User: What is the target, and where does the binder sit?

Advisor: It is a bacterial toxin of the BrnT family. The site spans a helix, neighboring strands and the loop near the C-terminus.

User: The target sequence is: MAIGFEWDERKRASNERKHGVDLLRAARIFEGEVLEAPDRRRDYGEPRFIAIGLVGDDCFVLVWTPRNGRRRLISAWKGGRDERQIHQDRVSGRNPRDG

The starting antibody Fv is: VH: QVQLQQSDAELVKPGASVKISCKASGYDFTKRILHWAKQKPEQGLEWIGYIYSKYDITKYNEKFKGKATLTADKSSSTAYMQLNSLTSEDSAVYFCKREGGNHWGQGTTLTVSS VL: DIQMTQSPASLSVSVGETVTITCRASENINKRLAWYQQKQGKSPQLLVYAASNLADGVPSRFSGSGSGTQYSLKINSLQSEDFGSYYCQHNYKLPLTFGGGTRLEIK

In silico complex, binder last:
Amino acid sequence: MAIGFEWDERKRASNERKHGVDLLRAARIFEGEVLEAPDRRRDYGEPRFIAIGLVGDDCFVLVWTPRNGRRRLISAWKGGRDERQIHQDRVSGRNPRDG
Amino acid sequence: QVQLQQSDAELVKPGASVKISCKASGYDFTKRILHWAKQKPEQGLEWIGYIYSKYDITKYNEKFKGKATLTADKSSSTAYMQLNSLTSEDSAVYFCKREGGNHWGQGTTLTVSS
Amino acid sequence: DIQMTQSPASLSVSVGETVTITCRASENINKRLAWYQQKQGKSPQLLVYAASNLADGVPSRFSGSGSGTQYSLKINSLQSEDFGSYYCQHNYKLPLTFGGGTRLEIK
Repeated sequence: MAIGFEWDERKRASNERKHGVDLLRAARIFEGEVLEAPDRRRDYGEPRFIAIGLVGDDCFVLVWTPRNGRRRLISAWKGGRDERQIHQDRVSGRNPRDG
Repeated sequence: QVQLQQSDAELVKPGASVKISCKASGYDFTKRILHWAKQKPEQGLEWIGYIYSKYDITKYNEKFKGKATLTADKSSSTAYMQLNSLTSEDSAVYFCKREGGNHWGQGTTLTVSS
Repeated sequence: DIQMTQSPASLSVSVGETVTITCRASENINKRLAWYQQKQGKSPQLLVYAASNLADGVPSRFSGSGSGTQYSLKINSLQSEDFGSYYCQHNYKLPLTFGGGTRLEIK
């Protein structure tokens, strides 16, 4: 049973303006392997999750919350070198260590 | 000027626990992976694990699971390594090291002695 | 785990000599190898990254080479400040592992 997505179009537009990332493009990380962890950066009044994964050559960090059996997309941005590294370490353990 | 300042040397008894700190300055502590390593005088260097404090993600060398616990305090830009159930085999110098570049802490000597 | 076999374990040499330290990985690490120098009582310091790139401020008498499973650090015309310990480390996959070290001593 596939889990679908939902989003707010105004939030999608705001995220692209703020971070240069389309939420729906970032959501494609779920087509591959993702590193997922609870988002404990603050108390949101709802469970939130951080997912890190790849779409083509891009690494994305995506914040979502469970809603009505779907993933509600909240925000996304491009991951840097260290996000790529921790994602790779989840799957293969490879470490592109150049700083 | 990136700096990693570690806590002072510790002398502890077997069976105790110790918490070694690594305070970062000169960069955004939350945006770089921080590694920990162990060095015994005659046995060289071992990688313990790392923490990425932005998302509170840790990875451990299997050899150190259950021995070491890595945490961080983002508000003080300080990483911690707790070592449990200490034995003489834990006597070593412990280093923190930032991912990328040449940024090491000065080392913390731990002596476990009866 | 990738094992790093470093040789020799120690050398006793004079200033002005040229030395080569080798590091063999138990599997292909695709040039993801660093060399560190460590003075007694100090933290390790990066000399070479990605097998062959000198770190900033490292004298040109140091050079790294190799690919696959075989890697070398060469030190031409040793200076008095070059005595100490040397370690290779791979960063190809977790766990990261170091060679056993090479202690370079004055003769």

Advisor: HC and LC denote its heavy and light chains, each numbered sequentially. All structures and binding effects here are computed, not measured. Each trial modifies the template, the best design so far.

User: The first trial changes HC Y to M at position 50, HC Y to G at position 52 and LC L to F at position 94. The tyrosines pack against target I86 and hydrogen-bond to D89 and E83 respectively; the leucine touches D89. What's the predicted verdict?

Advisor: Unfavorable: much weaker predicted binding, with no reliable pose. Losing two rings along the helix may be responsible, but the replacements aren't separated.

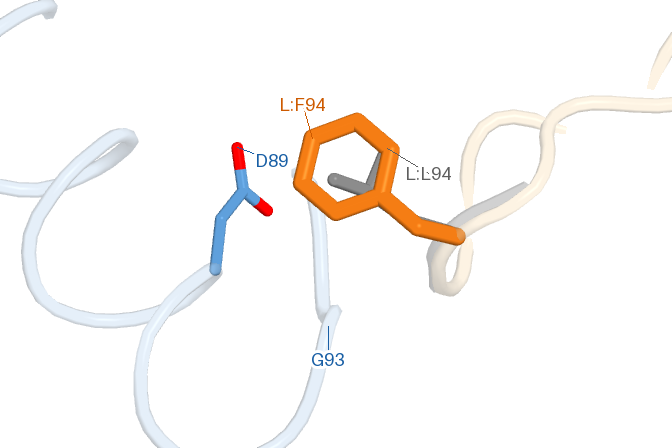
LC L to F at position 94 is overlaid on the template's pose, old side chain gray, new orange, and target D89 and G93 blue. Each close-up shows one of several predicted models, with close polar atoms joined by dashes; a bond that most other predictions lack is treated as absent in the text.

User: Next come HC K to I at position 31, LC L to I at position 33 and LC L to F at position 94. HC K31 grazes target D82, LC L33 has no steady contact, and LC L94 touches target D89. Would these strengthen the modelled grip?

Advisor: No, the modelled grip weakens greatly and the pose is uncertain. Phenylalanine may be too bulky beside target D89, though it isn't tested alone.

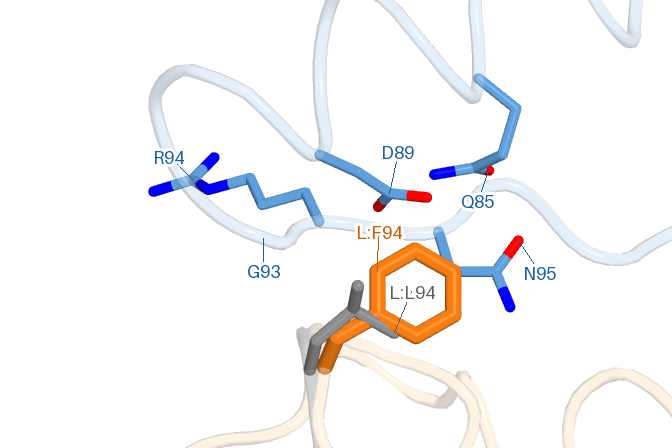
LC L to F at position 94 is overlaid near target Q85, D89 and G93.

User: Take HC Y to E at position 50, LC R to Y at position 32 and LC A to S at position 34. HC Y50 contacts target I86 and D89, LC R32 brushes target N95 through R97, and LC A34 lacks steady contact. Is predicted binding preserved?

Advisor: No, it's predicted to fall sharply, without a dependable pose. The glutamate could repel target D89.

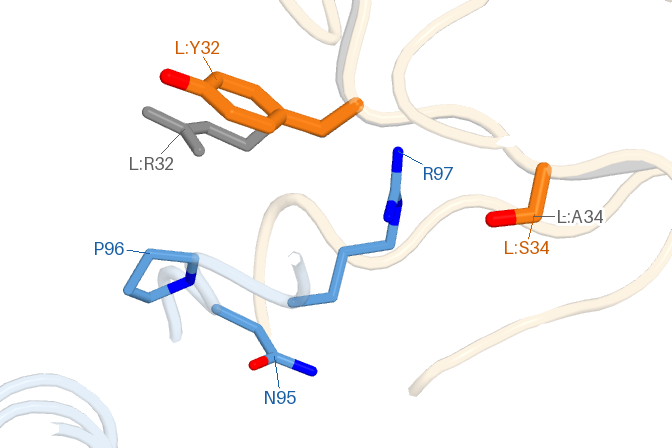
LC R to Y at position 32 and A to S at position 34 are overlaid near target N95, P96 and R97.

User: What's the verdict on HC Y to L at position 52, HC Y to R at position 55 and LC Y to F at position 49? HC Y52 lies against the helix, HC Y55 covers target I50, I52, V61 and E83, and framework LC Y49 makes no lasting contact.

Advisor: Unfavorable: far weaker computed binding and no clear placement. Arginine probably suits that largely hydrophobic patch poorly, and losing the HC Y52 ring may contribute.

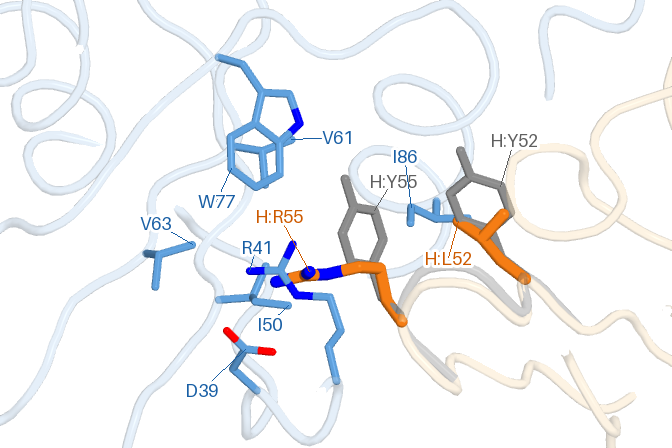
HC Y to R at position 55 and Y to L at position 52 are overlaid near target I50, V61 and I86.

User: Would LC N to D at position 91, L to G at position 94 and L to V at position 96 help? The asparagine hydrogen-bonds to target R97, LC L94 touches target D89, and LC L96 has no steady partner.

Advisor: No, the predicted grip is far weaker and the pose unresolved. Aspartate might complement arginine, but glycine removes packing and may loosen the binder's loop.

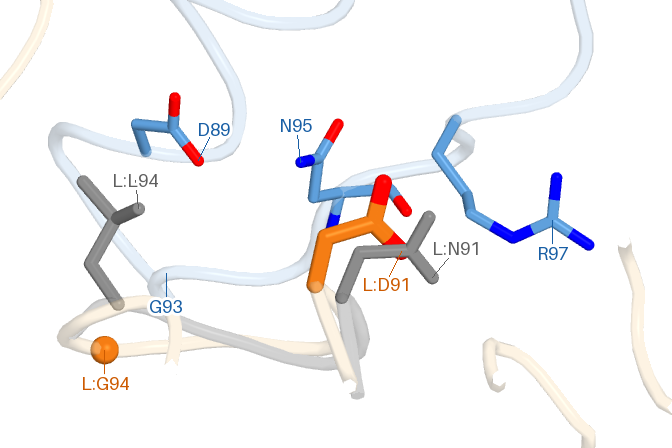
LC N to D at position 91 and L to G at position 94 are overlaid near target D89 and R97.

User: Consider HC Y to N at position 55, LC N to T at position 91 and LC L to S at position 96. The tyrosine covers the target's strands, the asparagine contacts target R97, and the leucine lacks steady contact. Does predicted binding hold?

Advisor: No, it's greatly reduced in the prediction, with no trustworthy pose. A small polar asparagine probably cannot cover the strands as tyrosine does.

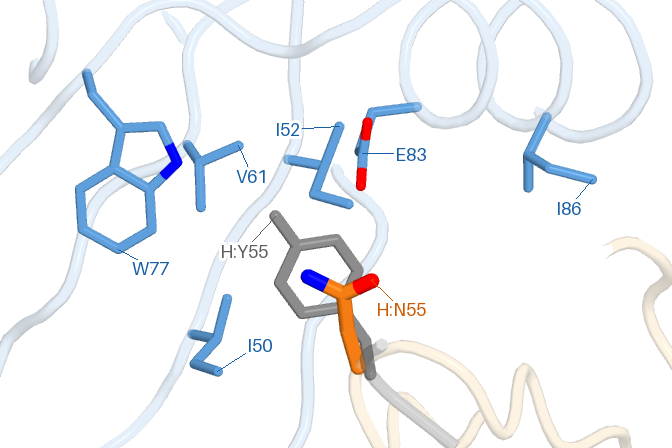
HC Y to N at position 55 appears with target I50, I52 and V61.

User: What's the verdict on HC Y to D at position 55 alone? That tyrosine packs against target I50, I52 and V61 and hydrogen-bonds to E83.

Advisor: Unfavorable: much weaker predicted binding. No pose is reliable, but this trial isolates the position. Aspartate likely gives up hydrophobic packing while bringing negative charge near target E83.

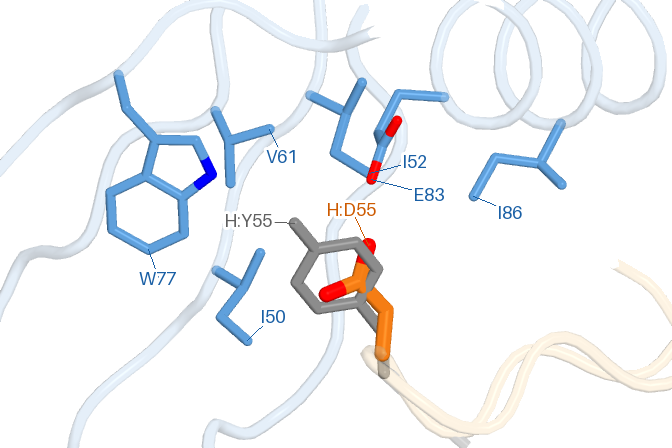
HC Y to D at position 55 is overlaid near target I50, V61 and E83.

User: Would HC K to R at position 31, HC R to K at position 32 and LC L to H at position 94 help? The lysine grazes target D82, the arginine salt-bridges it near target R81, and the leucine touches target D89.

Advisor: No, the computed grip weakens severely, leaving placement uncertain. The HC charges are retained, so altered salt-bridge geometry or the more polar histidine may be responsible.

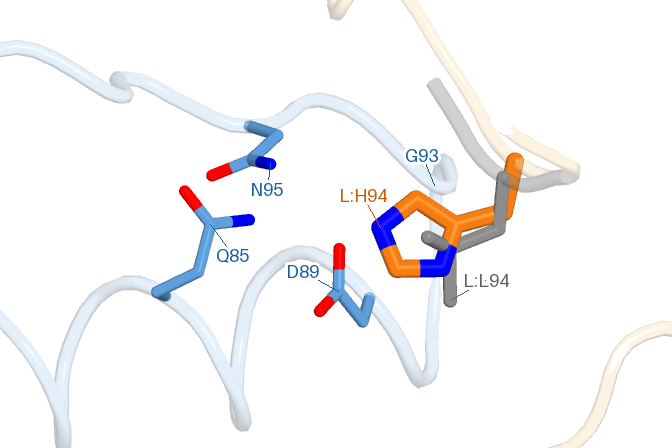
LC L to H at position 94 is overlaid near target Q85, D89 and G93.

User: Now LC takes R to I at position 32, Y to I at position 92 and L to I at position 94. The arginine skims the target's loop, the tyrosine hydrogen-bonds to target R94 and, through its backbone, N95, and the leucine touches D89. Is predicted binding preserved?

Advisor: No, predicted binding is reduced. Without a dependable pose, the contacts don't explain why.

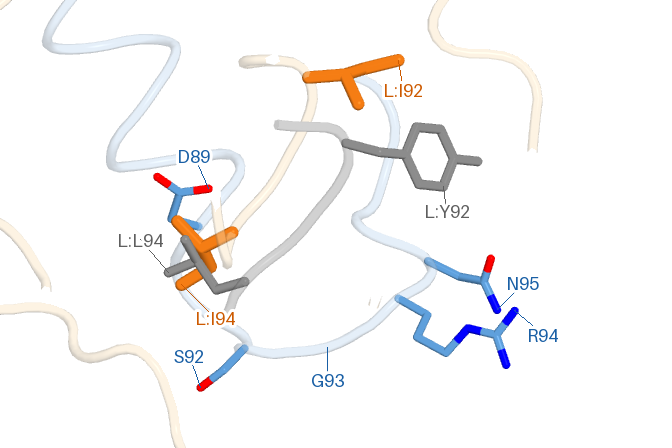
LC Y to I at position 92 and L to I at position 94 appear with target D89, R94 and N95.

User: What's the verdict on LC Y to R at position 92 alone, replacing that same partner of target R94 and N95?

Advisor: Indifferent: no real predicted change, so the starting design remains the template. Arginine packs against target P96 and pairs backbones with R97, while LC N91 loses its packing there. The new contacts may offset the old.

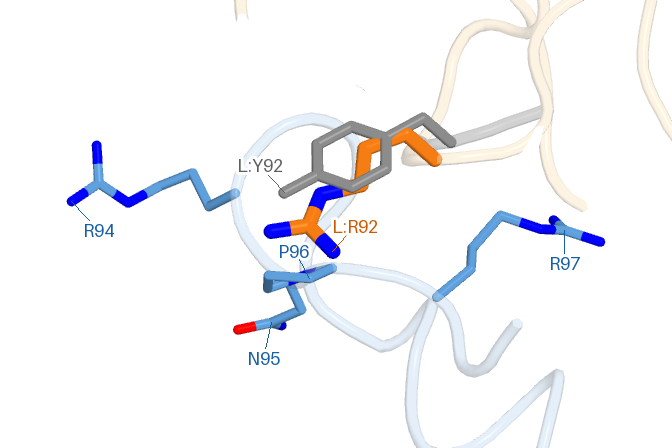
LC Y to R at position 92 appears with target R94 through R97.

User: Would HC D to F at position 56, LC Y to L at position 92 and LC K to V at position 93 help? The aspartate has no steady contact, the tyrosine holds target R94 and N95, and the lysine brushes target G93 and N95.

Advisor: Yes, predicted binding strengthens, and this becomes the template. HC F56 packs against target R40, LC V93 against target G93, and LC L92 against target P96, with a backbone bond to R97. HC Y55 also reaches target W77, although LC N91 loses its packing. Added nonpolar contact plausibly helps, but no single replacement can be credited.

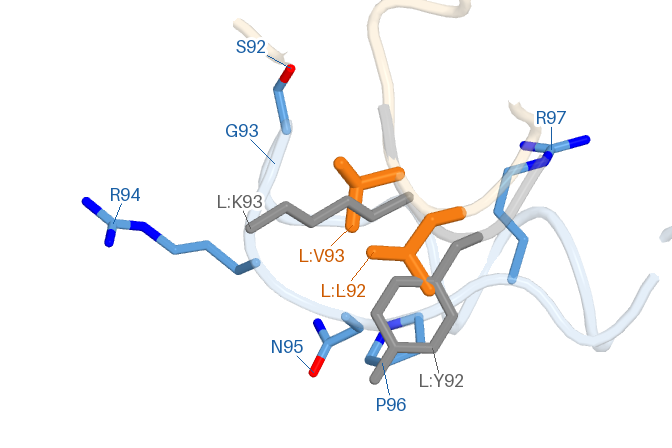
LC Y to L at position 92 and K to V at position 93 appear with target G93, P96 and R97.

User: Next are HC Y to Q at position 55, HC G to Y at position 100 and LC N to L at position 91. The tyrosine covers the strands and hydrogen-bonds to target W77, the glycine lacks steady contact, and the asparagine grazes target R97 and G99. Is predicted binding preserved?

Advisor: No, it's predicted to drop steeply, with no settled pose. That fits the earlier losses of HC Y55, though the other replacements may contribute.

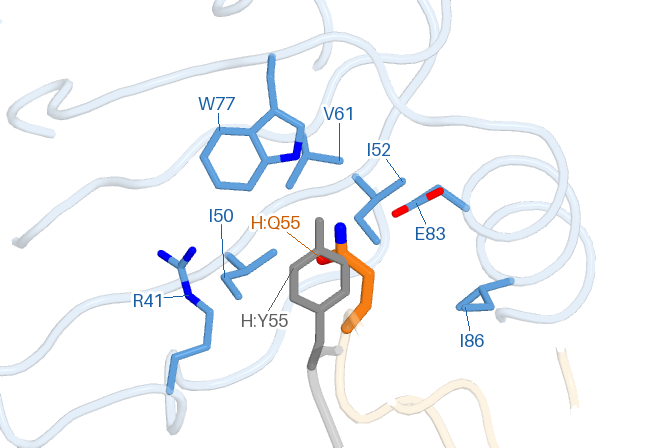
HC Y to Q at position 55 is overlaid near target I50, V61 and W77.

User: What's the verdict on HC Y to F at position 52? The tyrosine packs against target D82, E83 and I86 and hydrogen-bonds to E83.

Advisor: Favorable: stronger predicted binding, making this the template. Phenylalanine keeps the packing without the hydrogen bond. HC R32 gains packing against target D82, and HC K59 bonds to the target's R90 backbone. The ring appears to matter more than the hydroxyl, which may cost more to pull from water than its bond repays.

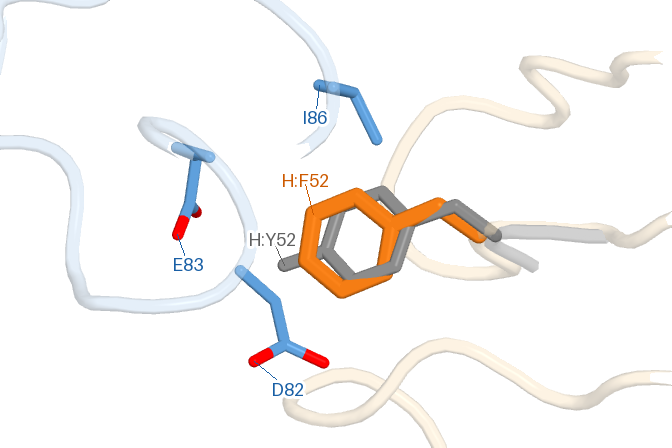
HC Y to F at position 52 appears with target D82, E83 and I86.

User: Would HC Y to D at position 50, HC F to L at position 56 and LC L to M at position 94 help? The tyrosine contacts target I86 and D89, the phenylalanine target R40, and the leucine target D89, S92, G93 and R97.

Advisor: No, the modelled grip is much weaker and the pose unreliable. As with glutamate earlier, an acid at HC position 50 may repel target D89.

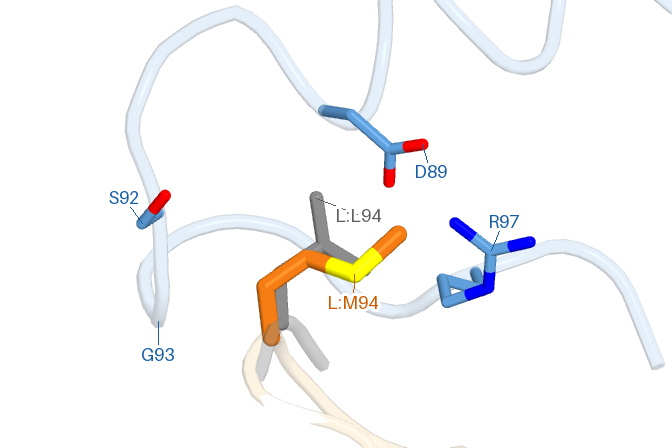
LC L to M at position 94 is overlaid near target D89, S92 and R97.

User: HC E99 salt-bridges target R97. Is predicted binding preserved with HC E to N at position 99?

Advisor: Yes, it's essentially preserved in the prediction, and the template stays. Asparagine hydrogen-bonds to target D82 and Q85 instead, while HC K54 loses its salt bridge to target E83 and HC K59 its bond to target R90. Gains and losses seem to cancel.

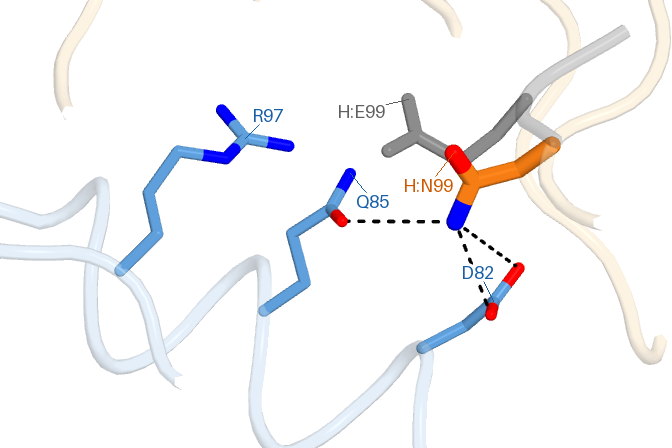
HC E to N at position 99 appears with target D82, Q85 and R97.

User: What's the verdict on HC R to Y at position 32, HC F to R at position 56 and LC V to D at position 93? The old residues contact target D82, R40 and G93 respectively.

Advisor: Unfavorable: far weaker computed binding, without a clear pose. Removing the salt bridge to target D82 and placing positive charge near target R40 could both hurt.

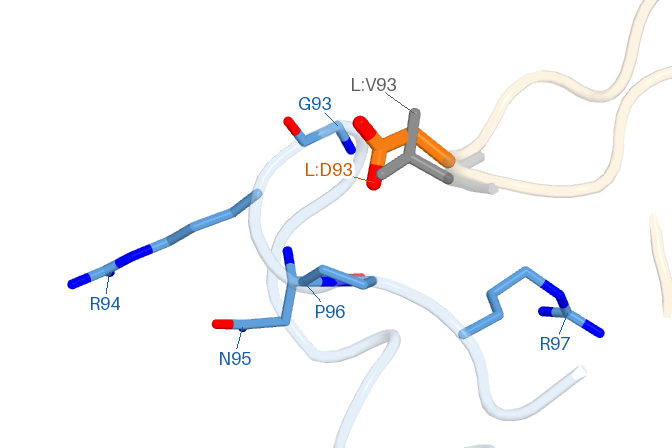
LC V to D at position 93 is overlaid near target G93, R94 and N95.

User: Would LC L to M at position 94 help alone? The leucine packs against target D89, S92 and R97 and pairs backbones with G93.

Advisor: No, it weakens the predicted grip. Methionine keeps target D89 and R97 but loses S92 and G93, and HC K59 releases target D89 and R90. New LC packing along the target's loop apparently doesn't compensate.

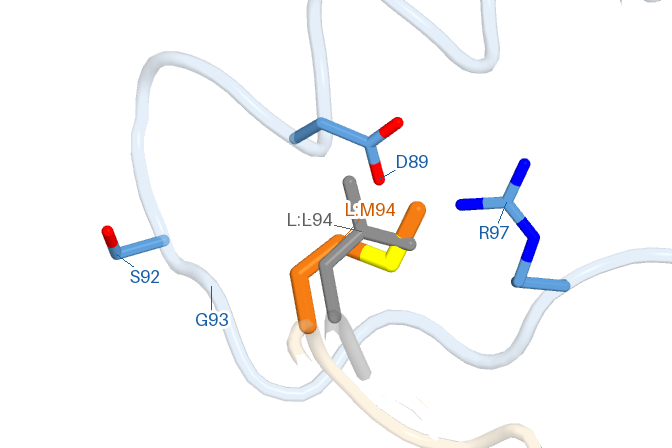
LC L to M at position 94 appears with target D89, S92, G93 and R97.

User: Consider HC I to L at position 33, HC E to N at position 99 and LC L to M at position 94. The isoleucine contacts target D82, Q85 and I86, the glutamate target R97, and the leucine target D89 and the following loop. Is predicted binding preserved?

Advisor: Preserved and improved in the prediction, so all three enter the template. HC L33 retains target D82 and I86, HC N99 hydrogen-bonds to target D82 and Q85, and LC M94 makes a backbone hydrogen bond to target D89. That aspartate trades HC Y50 for a salt bridge with HC K59, while HC K54 shifts from target E83 to W77. Since asparagine alone is neutral and methionine alone unfavorable, the gain may come from HC L33, never tested alone, or from the combination.

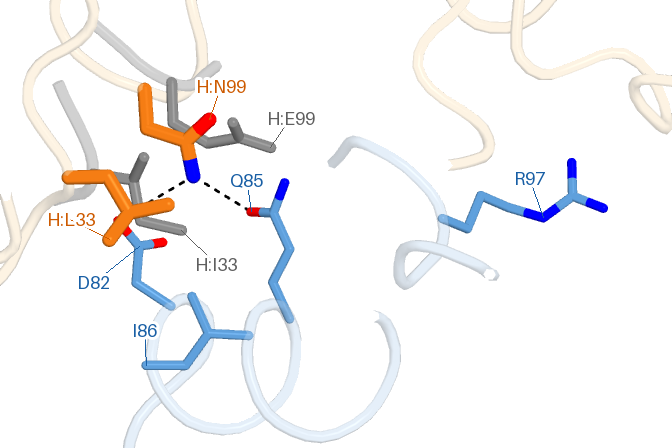
HC I to L at position 33 and E to N at position 99 appear with target D82, Q85 and I86.

User: Which design is best overall?

Advisor: This latest template, which has a confident modelled interface and is predicted to bind far better than the start. It carries HC L33, F52, F56 and N99, with LC L92, V93 and M94.

Its sequence is: VH: QVQLQQSDAELVKPGASVKISCKASGYDFTKRLLHWAKQKPEQGLEWIGYIFSKYFITKYNEKFKGKATLTADKSSSTAYMQLNSLTSEDSAVYFCKRNGGNHWGQGTTLTVSS VL: DIQMTQSPASLSVSVGETVTITCRASENINKRLAWYQQKQGKSPQLLVYAASNLADGVPSRFSGSGSGTQYSLKINSLQSEDFGSYYCQHNLVMPLTFGGGTRLEIK

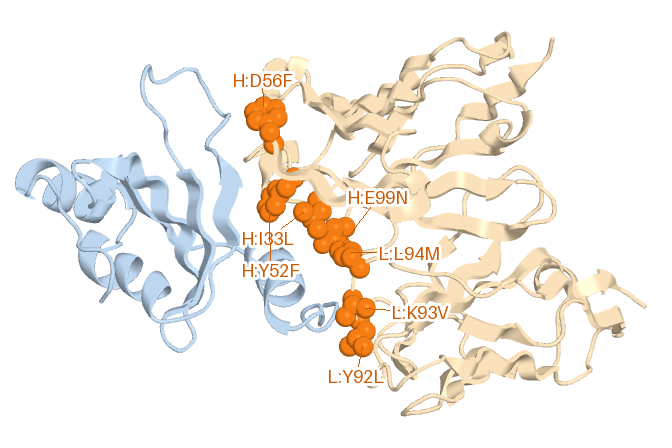
The final complex shows the target in pale blue, the binder in pale orange and the changed side chains as orange spheres.

User: What does this target want from a binder?

Advisor: The predictions favor hydrophobic packing bordered by polar partners. Aromatic HC Y55 covers target I50, V61 and W77, while HC L33, Y50, F52 and I57 surround target I86, with phenylalanine preferred over tyrosine at position 52. Positive HC R32 and K59 meet target D82 and D89, and HC N99 bonds to target D82 and Q85. Nonpolar HC F56, LC L92 and LC V93 are favored as a group, and backbone hydrogen bonds help hold the target's loop.

The clearest thing to avoid is aspartate at HC position 55, where every polar replacement tried accompanies a large predicted loss. Combined trials also caution, less directly, against acids at HC position 50, losing the ring at HC position 52 and replacing HC R32. At LC position 94, the predictions favor leucine, with methionine succeeding only alongside HC L33 and N99.